The target was the ferritin-like domain-containing protein from Candidatus Epulonipiscium sp.

Target sequence: MQEQNIKLFQEAINEQYEAIKYYGDMKKQTKDSNNIAVIDQIQKDKMKHMNVLQEIYAFYKGIHHQPILQTERTYKKRFIEEVEESLFHEGKNLKFYQSIYFGSTYAPIRDRLHDLLLDLNQHTNWLTYMYAKEINR
Starting binder sequence: QFESSDPKSILLLVIAIFMKSKNPAIRKLAEEFEEEFEKKGFDGDDEELLKFFRKLSYEFPKIVRKARQ

Predicted complex (target, then binder):
Amino acid sequence: MQEQNIKLFQEAINEQYEAIKYYGDMKKQTKDSNNIAVIDQIQKDKMKHMNVLQEIYAFYKGIHHQPILQTERTYKKRFIEEVEESLFHEGKNLKFYQSIYFGSTYAPIRDRLHDLLLDLNQHTNWLTYMYAKEINR
Amino acid sequence: QFESSDPKSILLLVIAIFMKSKNPAIRKLAEEFEEEFEKKGFDGDDEELLKFFRKLSYEFPKIVRKARQ
């Protein structure tokens, strides 16, 4: 694994760590059981993705990366603003993970990254539907 | 739960909801997305459908934020 790819995986693991905490807090800001179920599933998927990224990182480095909390996301006053923020972050992350995927040449790792990309698209679709319903309340 | 929801079906539901928005800028953009969807069809091209859906997901929050200013 090249030096720049090592840093990209460290950043990815940090982002997943922060996302897990973010979605955990976000699901507490709504009483809608459908919203809670969607956010909970996204959080579970983020935990799965973090484990996948740590396994890939450890495959090359022999150790897991110690996650660093970054203050990239901000908590908003209203739930709908939290959904907006999550959509912007998911879009940014999709572009980021696509670059890692296209740079990966080892098939078993590439296949795992592909599965992560599929989950990210699904999360974006779910959040957009949630957002559309929230703005029309 | 949304685990097995088809992306095309979700996209059409989203467009339909945005078409009923009280915000005229949102309704106008929803009409533009509906027209493009009907023109392109996206039959059998899941990659292009997902790109189209992501474009919608990114543009609508920008309009809502701008309307708040």
């Amino acid at each position: 694994m090249q030096e720049q790819n090592i840093k990209l995986f460290q950043e990815a693991i940090n982002e997943q760590y922060e996302a897990i905490k973010y979605y955990g807090d976000m699901k507490k800001q709504t009483k809608d059981s459908n919203n809670i179920a969607v956010i909970d599933q996204i959080q579970k998927d983020k935990m799965k993705h973090m484990n996948v990224l740590q396994e890939i990182y450890a495959f090359y480095k022999g150790i897991h990366h110690q996650p660093i909390l970054q203050t990239e996301r901000t908590y908003k006053k209203r739930f709908i603003e939290e959904v907006e923020e999550s959509l912007f972050h998911e879009g940014k992350n999709l572009k980021f993970y696509q670059s890692i995927y296209f740079g990966s040449t080892y098939a078993p790792i590439r296949d795992r990254l592909h599965d992560l990309l599929l989950d990210l698209n699904q999360h974006t679709n779910w959040l957009t539907y949630m957002y559309a319903k929230e703005i029309n309340r | 739960q949304f685990e097995s929801s088809d992306p095309k079906s979700i996209l059409l539901l989203v467009i339909a909801i945005f078409m009923k928005s009280k915000n005229p800028a949102i309704r106008k953009l929803a009409e533009e997305f509906e027209e493009e969807f009907e023109k392109k069809g996206f039959d059998g091209d899941d990659e292009e459908l997902l790109k189209f859906f992501r474009k919608l997901s990114y543009e609508f929050p920008k309009i809502v934020r701008k309307a708040r200013q």

The structures and binding effects described here all came from computation, not from measurement.

A mutant of the binder carried three mutations in helix 3: methionine in place of Arg54, histidine in place of Tyr58 and proline in place of Phe60. The predicted outcome for binding was a large decline, and the starting design remained the best design so far. Arg54 had packed against the target's Leu94 and hydrogen-bonded to its Asn121, Tyr58 had packed on the target's Phe88, and Phe60 had only grazed Tyr131. The mutant gave no reliable modelled pose, so the fate of these contacts is unknown. Proline tends to disrupt helices, which may have contributed, but the three mutations were not separated.

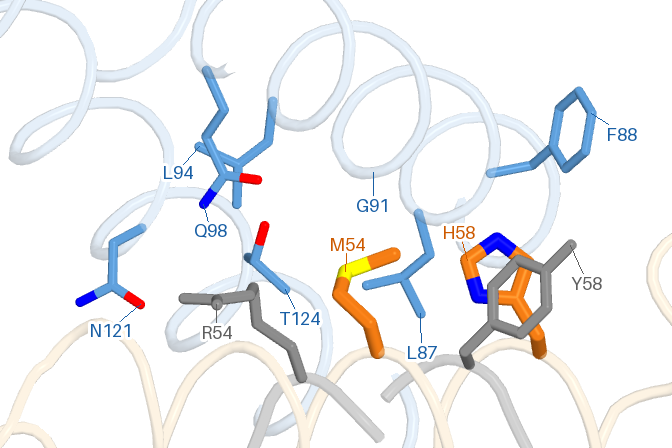
Close-up of methionine in place of Arg54 and histidine in place of Tyr58, with the old side chains gray, the new ones orange and target residues including Leu94, Asn121 and Phe88's neighbor Leu87 blue. Here and below, any dashes link polar atoms that lie close in one sampled model; only those that persist from model to model count as bonds in the text.

When alanine in place of Leu13, glutamate in place of Ile17 (both in helix 1) and glutamine in place of Arg54 (helix 3) were introduced together into the best design so far, predicted binding to the target improved. This mutant became the new best. Ala13 still packed on the target's Tyr129, and Gln54 kept both the packing on Leu94 and the hydrogen bond to Asn121. Position 17 changed most: Ile17 had packed on Tyr129, Ala132 and Asn136, whereas Glu17 packed on Ala132 and Lys133 and added a hydrogen bond to Asn136 beside the one its backbone already made. A negative side chain near the target's Lys133 is a plausible source of the gain, although the mutations were tested only as a set.

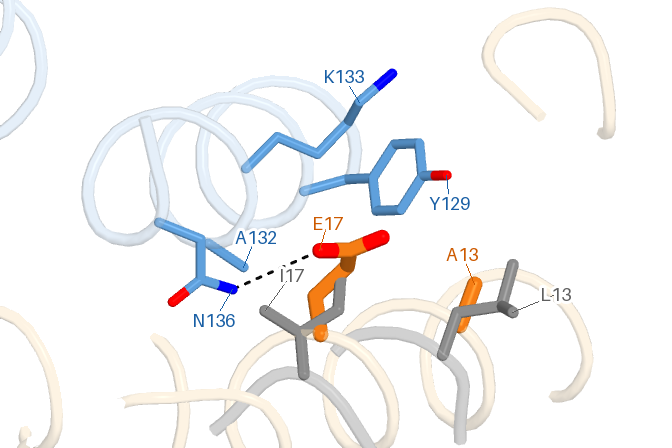
Close-up of glutamate in place of Ile17 and alanine in place of Leu13, with the target's Tyr129, Ala132, Lys133 and Asn136.

Upon mutation to arginine in place of Lys20 at the end of helix 1, and to leucine in place of Phe60 and glycine in place of Pro61 in helix 3, the complex with the target was predicted to form far less readily. The best design so far was kept. Arg20 gained packing on the target's Asn136, and Leu60 packed on Leu87 and Tyr131. Pro61, however, had packed on Leu87, Phe88 and Tyr131, and Gly61 made only slight contact with Phe88. The binder also shifted in the model, and Glu17 lost Lys133. Glycine has no side chain to fill the space, a likely part of the loss.

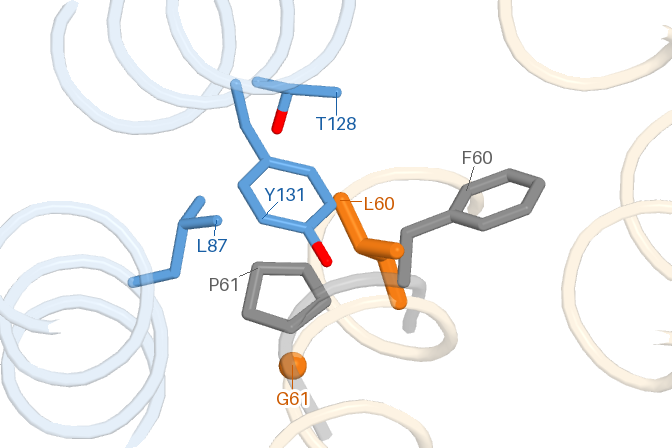
Close-up of glycine in place of Pro61 and leucine in place of Phe60, with the old binder laid onto the new pose and the target's Leu87, Thr128 and Tyr131.

The next mutant had leucine in place of Ile26 in helix 2, and serine in place of Leu50 and phenylalanine in place of Val64 in helix 3. The predicted outcome was a large decline, so the mutant was dropped. Leu26 still packed on the target's Ile135. Ser50 exchanged packing on Asn121 for a hydrogen bond to it, while Phe64 reached Ile80 and Ile135 as well as Tyr131. Elsewhere, Tyr58 and Pro61 lost the target's Phe88, and Arg65 lost its salt bridge with Glu85. The larger side chain at position 64 may have displaced these neighbors, so that its own added contacts came at their expense.

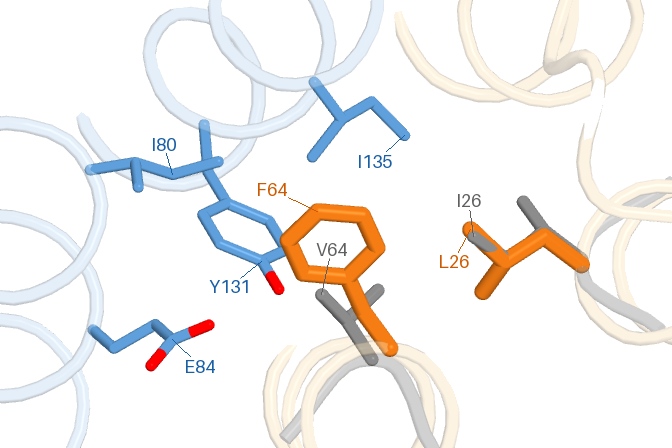
Close-up of phenylalanine in place of Val64 and leucine in place of Ile26, with the target's Ile80, Glu84, Tyr131 and Ile135.

When alanine in place of Ser21, in the loop after helix 1, and glutamate in place of Arg65, in helix 3, were introduced into the best design so far, predicted binding declined sharply. The design went forward without them. Ser21 had little contact to lose, and Ala21 likewise only brushed the target. Arg65 had formed salt bridges with the target's Glu84 and Glu85 and packed on Phe88; Glu65 held no steady contact. Placing a negative charge opposite two others would be expected to repel, which probably accounts for much of the decline.

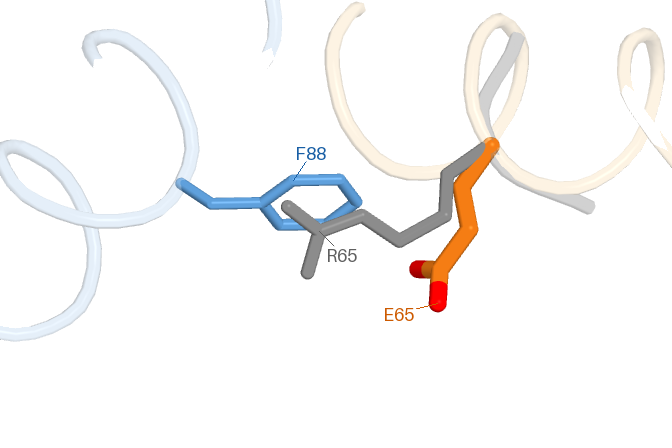
Close-up of glutamate in place of Arg65, with the old binder laid onto the new pose and the target's Phe88.

Upon mutation to lysine in place of Glu17 in helix 1, and to lysine in place of Phe53 and tyrosine in place of Val64 in helix 3, the complex was predicted to form far less readily. The best design so far was unchanged. Glu17 had packed on the target's Ala132 and Lys133 and hydrogen-bonded to Asn136, Phe53 had packed on Asn125 and Thr128, and Val64 on Tyr131. The model did not settle on a trustworthy pose, so no replacement contacts can be described. Lysine at position 17 would put like charge near Lys133, one possible cause among three mutations.

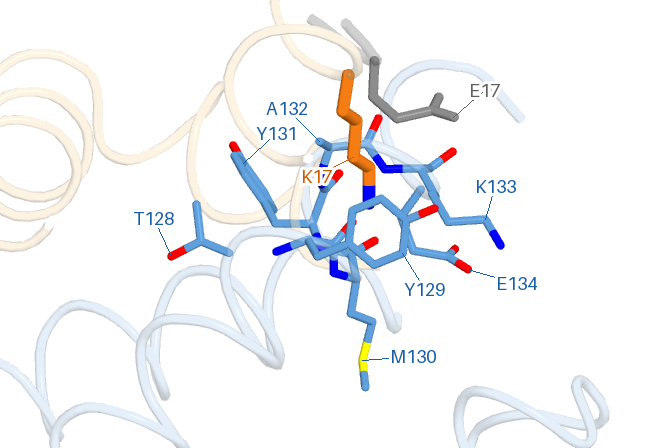
Close-up of lysine in place of Glu17, with the mutant laid onto the earlier design's pose and target residues including Ala132 and Lys133.

A mutant with two changes in helix 3 followed: isoleucine in place of Pro61 and leucine in place of Val64. The predicted outcome for binding was again a large decline, and neither mutation was kept. Ile61 retained the target's Leu87 and Phe88 but lost Tyr131; Leu64 kept Tyr131 and added Phe88. At the other side of the interface, Phe18 lost Tyr131 and Ile135, and Ile26 lost Ile135. The local packing was thus largely preserved, and the damage may lie in those more distant hydrophobic losses.

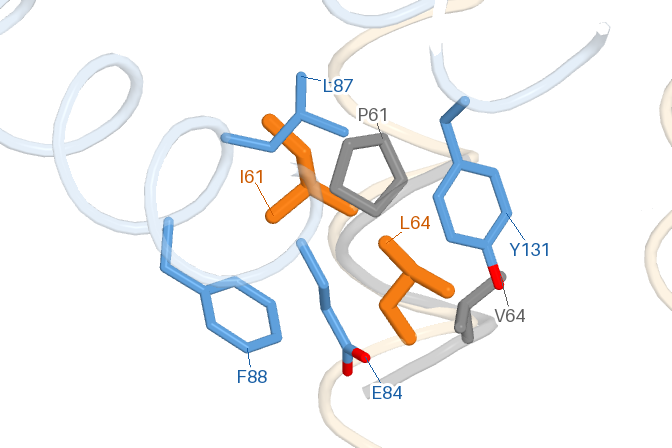
Close-up of isoleucine in place of Pro61 and leucine in place of Val64, with the old binder laid onto the new pose and the target's Glu84, Leu87, Phe88 and Tyr131.

When methionine in place of Phe2, methionine in place of Ser5 (both in the first loop) and isoleucine in place of Pro61 (helix 3) were introduced into the best design so far, predicted binding fell by a large margin. That design was retained. Met2 kept packing on the target's Val38 and Trp126 and added Tyr129, but the backbone hydrogen bond to Trp126 disappeared. Met5, like Ser5, only grazed Gln122. Ile61 kept Leu87 but lost Phe88 and Tyr131, and Phe18 and Ile26 again lost Ile135. The reduced hydrophobic packing is consistent with the decline, though no single mutation can be blamed.

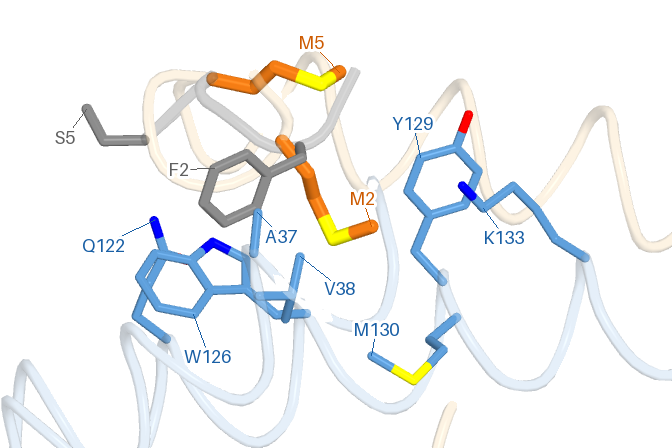
Close-up of methionine in place of Phe2 and methionine in place of Ser5, with target residues including Val38, Gln122, Trp126 and Tyr129.

Upon mutation to leucine in place of Phe18 in helix 1 and glutamine in place of Phe53 in helix 3, the complex was predicted to form far less readily, and the mutant was set aside. Phe18 had packed on the target's Tyr131, Ala132 and Ile135; Leu18 kept only Ala132. Gln53 hydrogen-bonded to Asn125 and to the backbone of Asn121, but lost packing on Thr128. Gln54 also lost its hydrogen bond to Asn121. The new polar contacts apparently did not repay the loss of two aromatic side chains.

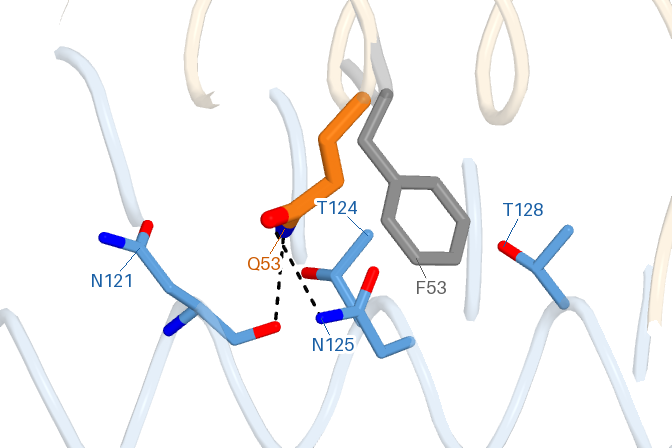
Close-up of glutamine in place of Phe53, with the target's Asn121, Thr124, Asn125 and Thr128.

The mutations in the next mutant were methionine in place of Gln1 in the first loop, leucine in place of Val14 in helix 1 and lysine in place of Tyr58 in helix 3. The predicted outcome was a large decline, leaving the best design so far in place. Gln1 had hardly met the target, Val14 had packed on Thr128 and Tyr129, and Tyr58 on Phe88. No dependable pose emerged for the mutant. Lysine cannot replace the aromatic packing of Tyr58 on Phe88, which may have mattered, but the contribution of each mutation is unresolved.

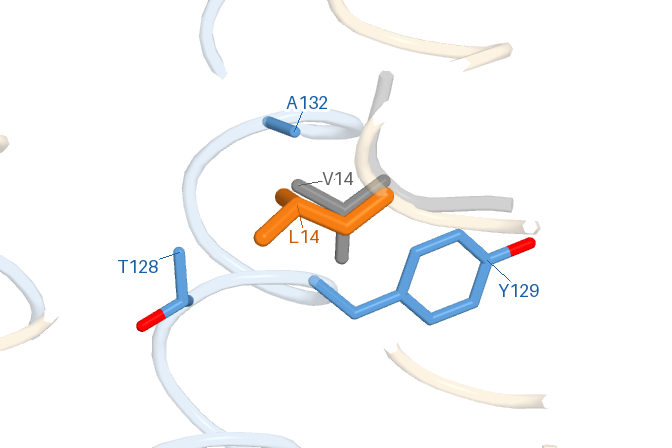
Close-up of leucine in place of Val14, with the target's Thr128, Tyr129 and Ala132.

When threonine in place of Ile10, tryptophan in place of Phe18 (both in helix 1) and alanine in place of Val64 (helix 3) were introduced into the best design so far, predicted binding dropped greatly. None was carried forward. Thr10 still packed on the target's Asn125 and Ala64 on Tyr131, but Trp18 kept only Ala132, losing Tyr131 and Ile135. Ile26 lost Ile135 too. Tryptophan is larger than phenylalanine and may have fitted this pocket poorly; smaller side chains at positions 10 and 64 may have added to the loss.

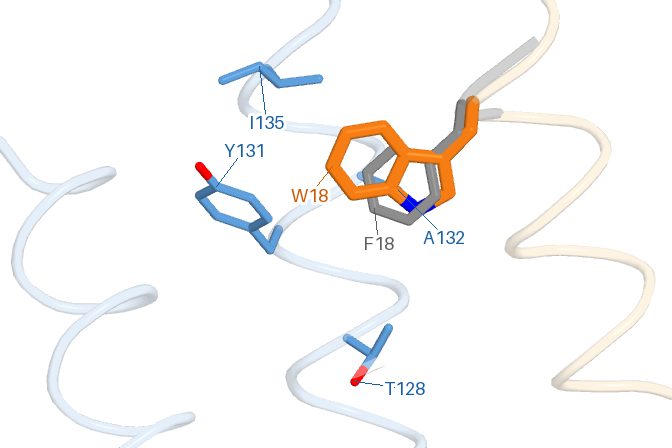
Close-up of tryptophan in place of Phe18, with the target's Thr128, Tyr131, Ala132 and Ile135.

Upon mutation to phenylalanine in place of Val14 in helix 1 and glutamine in place of Phe53 in helix 3, the complex was predicted to form far less readily. The best design so far stood. Phe14 kept the target's Thr128 and Tyr129 and added Asn125. Gln53 made only slight contact with Asn121 and Asn125, where Phe53 had packed on Asn125 and Thr128, and Gln54 lost its hydrogen bond to Asn121. The weakened contact at position 53 is a reasonable explanation, with the effect of the bulkier Phe14 left open.

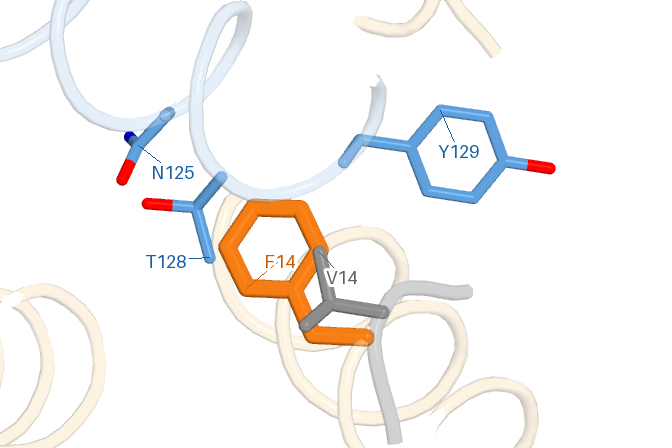
Close-up of phenylalanine in place of Val14, with the target's Asn125, Thr128 and Tyr129.

Two neighboring mutations in the first loop were combined next: isoleucine in place of Phe2 and glutamine in place of Glu3. The predicted outcome for binding was an improvement, and this mutant became the best design so far. Phe2 had packed on the target's Val38 and Trp126, with a backbone hydrogen bond to Trp126. Ile2 packed on Tyr129 instead, while Gln3 took over Val38 and Trp126, which Glu3 had not steadily touched. The uncharged glutamine may suit this largely hydrophobic patch better than glutamate, but the two mutations were not tested apart.

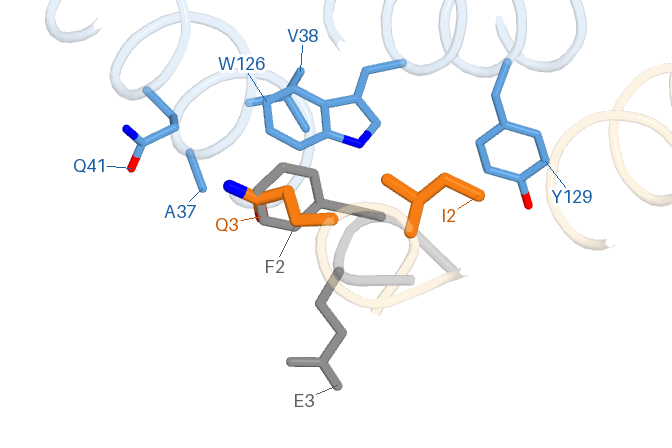
Close-up of isoleucine in place of Phe2 and glutamine in place of Glu3, with the target's Ala37, Val38, Gln41, Trp126 and Tyr129.

When isoleucine in place of Pro7, leucine in place of Ile10 (both in helix 1) and leucine in place of Val64 (helix 3) were introduced into the new best, predicted binding declined, plainly but not drastically. The mutant was not adopted. Leu10 added the target's Tyr129 to its packing on Asn125, Leu64 added Ile135 to Tyr131, and Arg68 gained a salt bridge with Glu81. Against this, Ile2 lost Tyr129, and Gln3 lost both Val38 and Trp126. Losing the loop's contacts probably outweighed the gains.

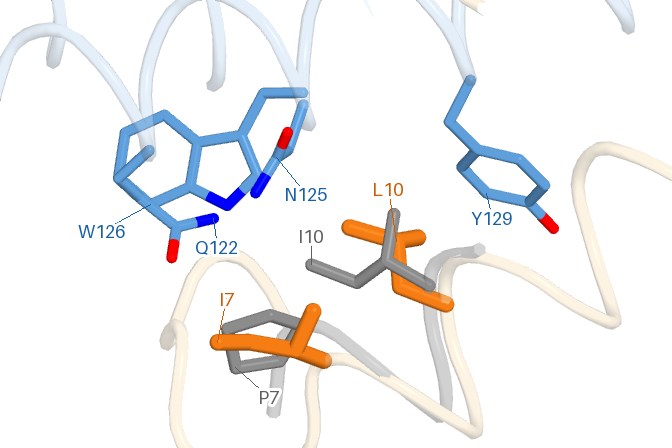
Close-up of leucine in place of Ile10 and isoleucine in place of Pro7, with the target's Gln122, Asn125, Trp126 and Tyr129.

Upon mutation to alanine in place of Ser21 in the loop after helix 1 and aspartate in place of Ser57 in helix 3, the complex was predicted to form far less readily, so the best design so far remained. Ala21 still only brushed the target. Asp57 kept its packing on the target's Thr128 and gained a hydrogen bond to it; Ile26 lost Ile135. These contacts do not explain so large a decline.

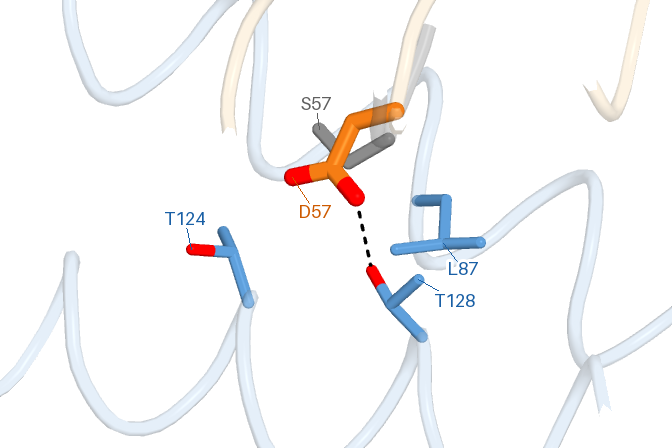
Close-up of aspartate in place of Ser57, with the target's Leu87, Thr124 and Thr128.

The last mutant paired glutamate in place of Lys55 with aspartate in place of Ser57, both in helix 3. The predicted outcome was a large decline, and neither mutation was kept. Position 55 had no steady target contact before or after. Asp57 packed on and hydrogen-bonded to the target's Thr124 and Thr128, yet Phe53 lost Thr128 and Tyr58 lost Phe88. The loss of aromatic packing may have outweighed the added polar contacts.

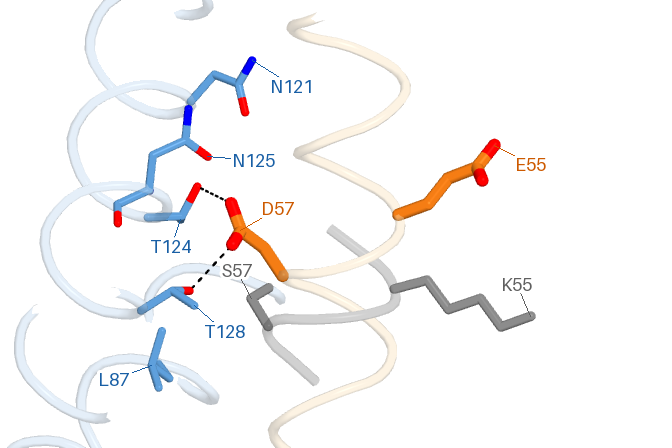
Close-up of aspartate in place of Ser57 and glutamate in place of Lys55, with the target's Leu87, Asn121, Thr124, Asn125 and Thr128.

The best design overall was therefore the one with Ile2, Gln3, Ala13, Glu17 and Gln54. It was predicted to bind far better than the starting design, with a confidently modelled interface.

Best binder sequence: QIQSSDPKSILLAVIAEFMKSKNPAIRKLAEEFEEEFEKKGFDGDDEELLKFFQKLSYEFPKIVRKARQ

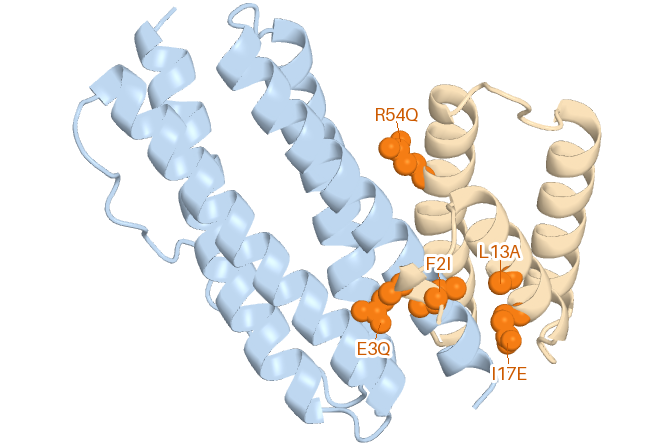
The whole final complex, with the target pale blue, the binder pale orange and the side chains that differ from the start shown as orange spheres.

Taken together, the predictions favor a binder that presents a hydrophobic face with charge placed at its edges. Phe18 served the target's Tyr131, Ala132 and Ile135, and neither leucine nor tryptophan was tolerated in the combinations tried. Phe53 and Tyr58 supplied aromatic packing on Asn125 and Thr128 and on Phe88, respectively; every mutant with a polar or charged replacement at either position fared far worse. Pro61 and Val64 packed around Tyr131, and no substitute at either was part of an improvement, whether smaller or larger. Val14 likewise appeared best left as a compact side chain against Thr128 and Tyr129.

At the edges, the predictions favor a positive side chain at position 65, facing the target's Glu84 and Glu85, and a negative one at position 17, near Lys133. Reversing either charge accompanied a large decline. Glutamine at position 54 could keep the contacts with Leu94 and Asn121, and the loop pair Ile2 and Gln3 covered Tyr129, Val38 and Trp126. Aspartate at position 57 is best avoided: it featured in two strong declines despite gaining hydrogen bonds. Because all but a few positions were changed only in company, and none was tested entirely alone, these preferences remain tentative. The broader lesson is that an added contact was no guarantee of better predicted binding when it came with losses elsewhere in the interface.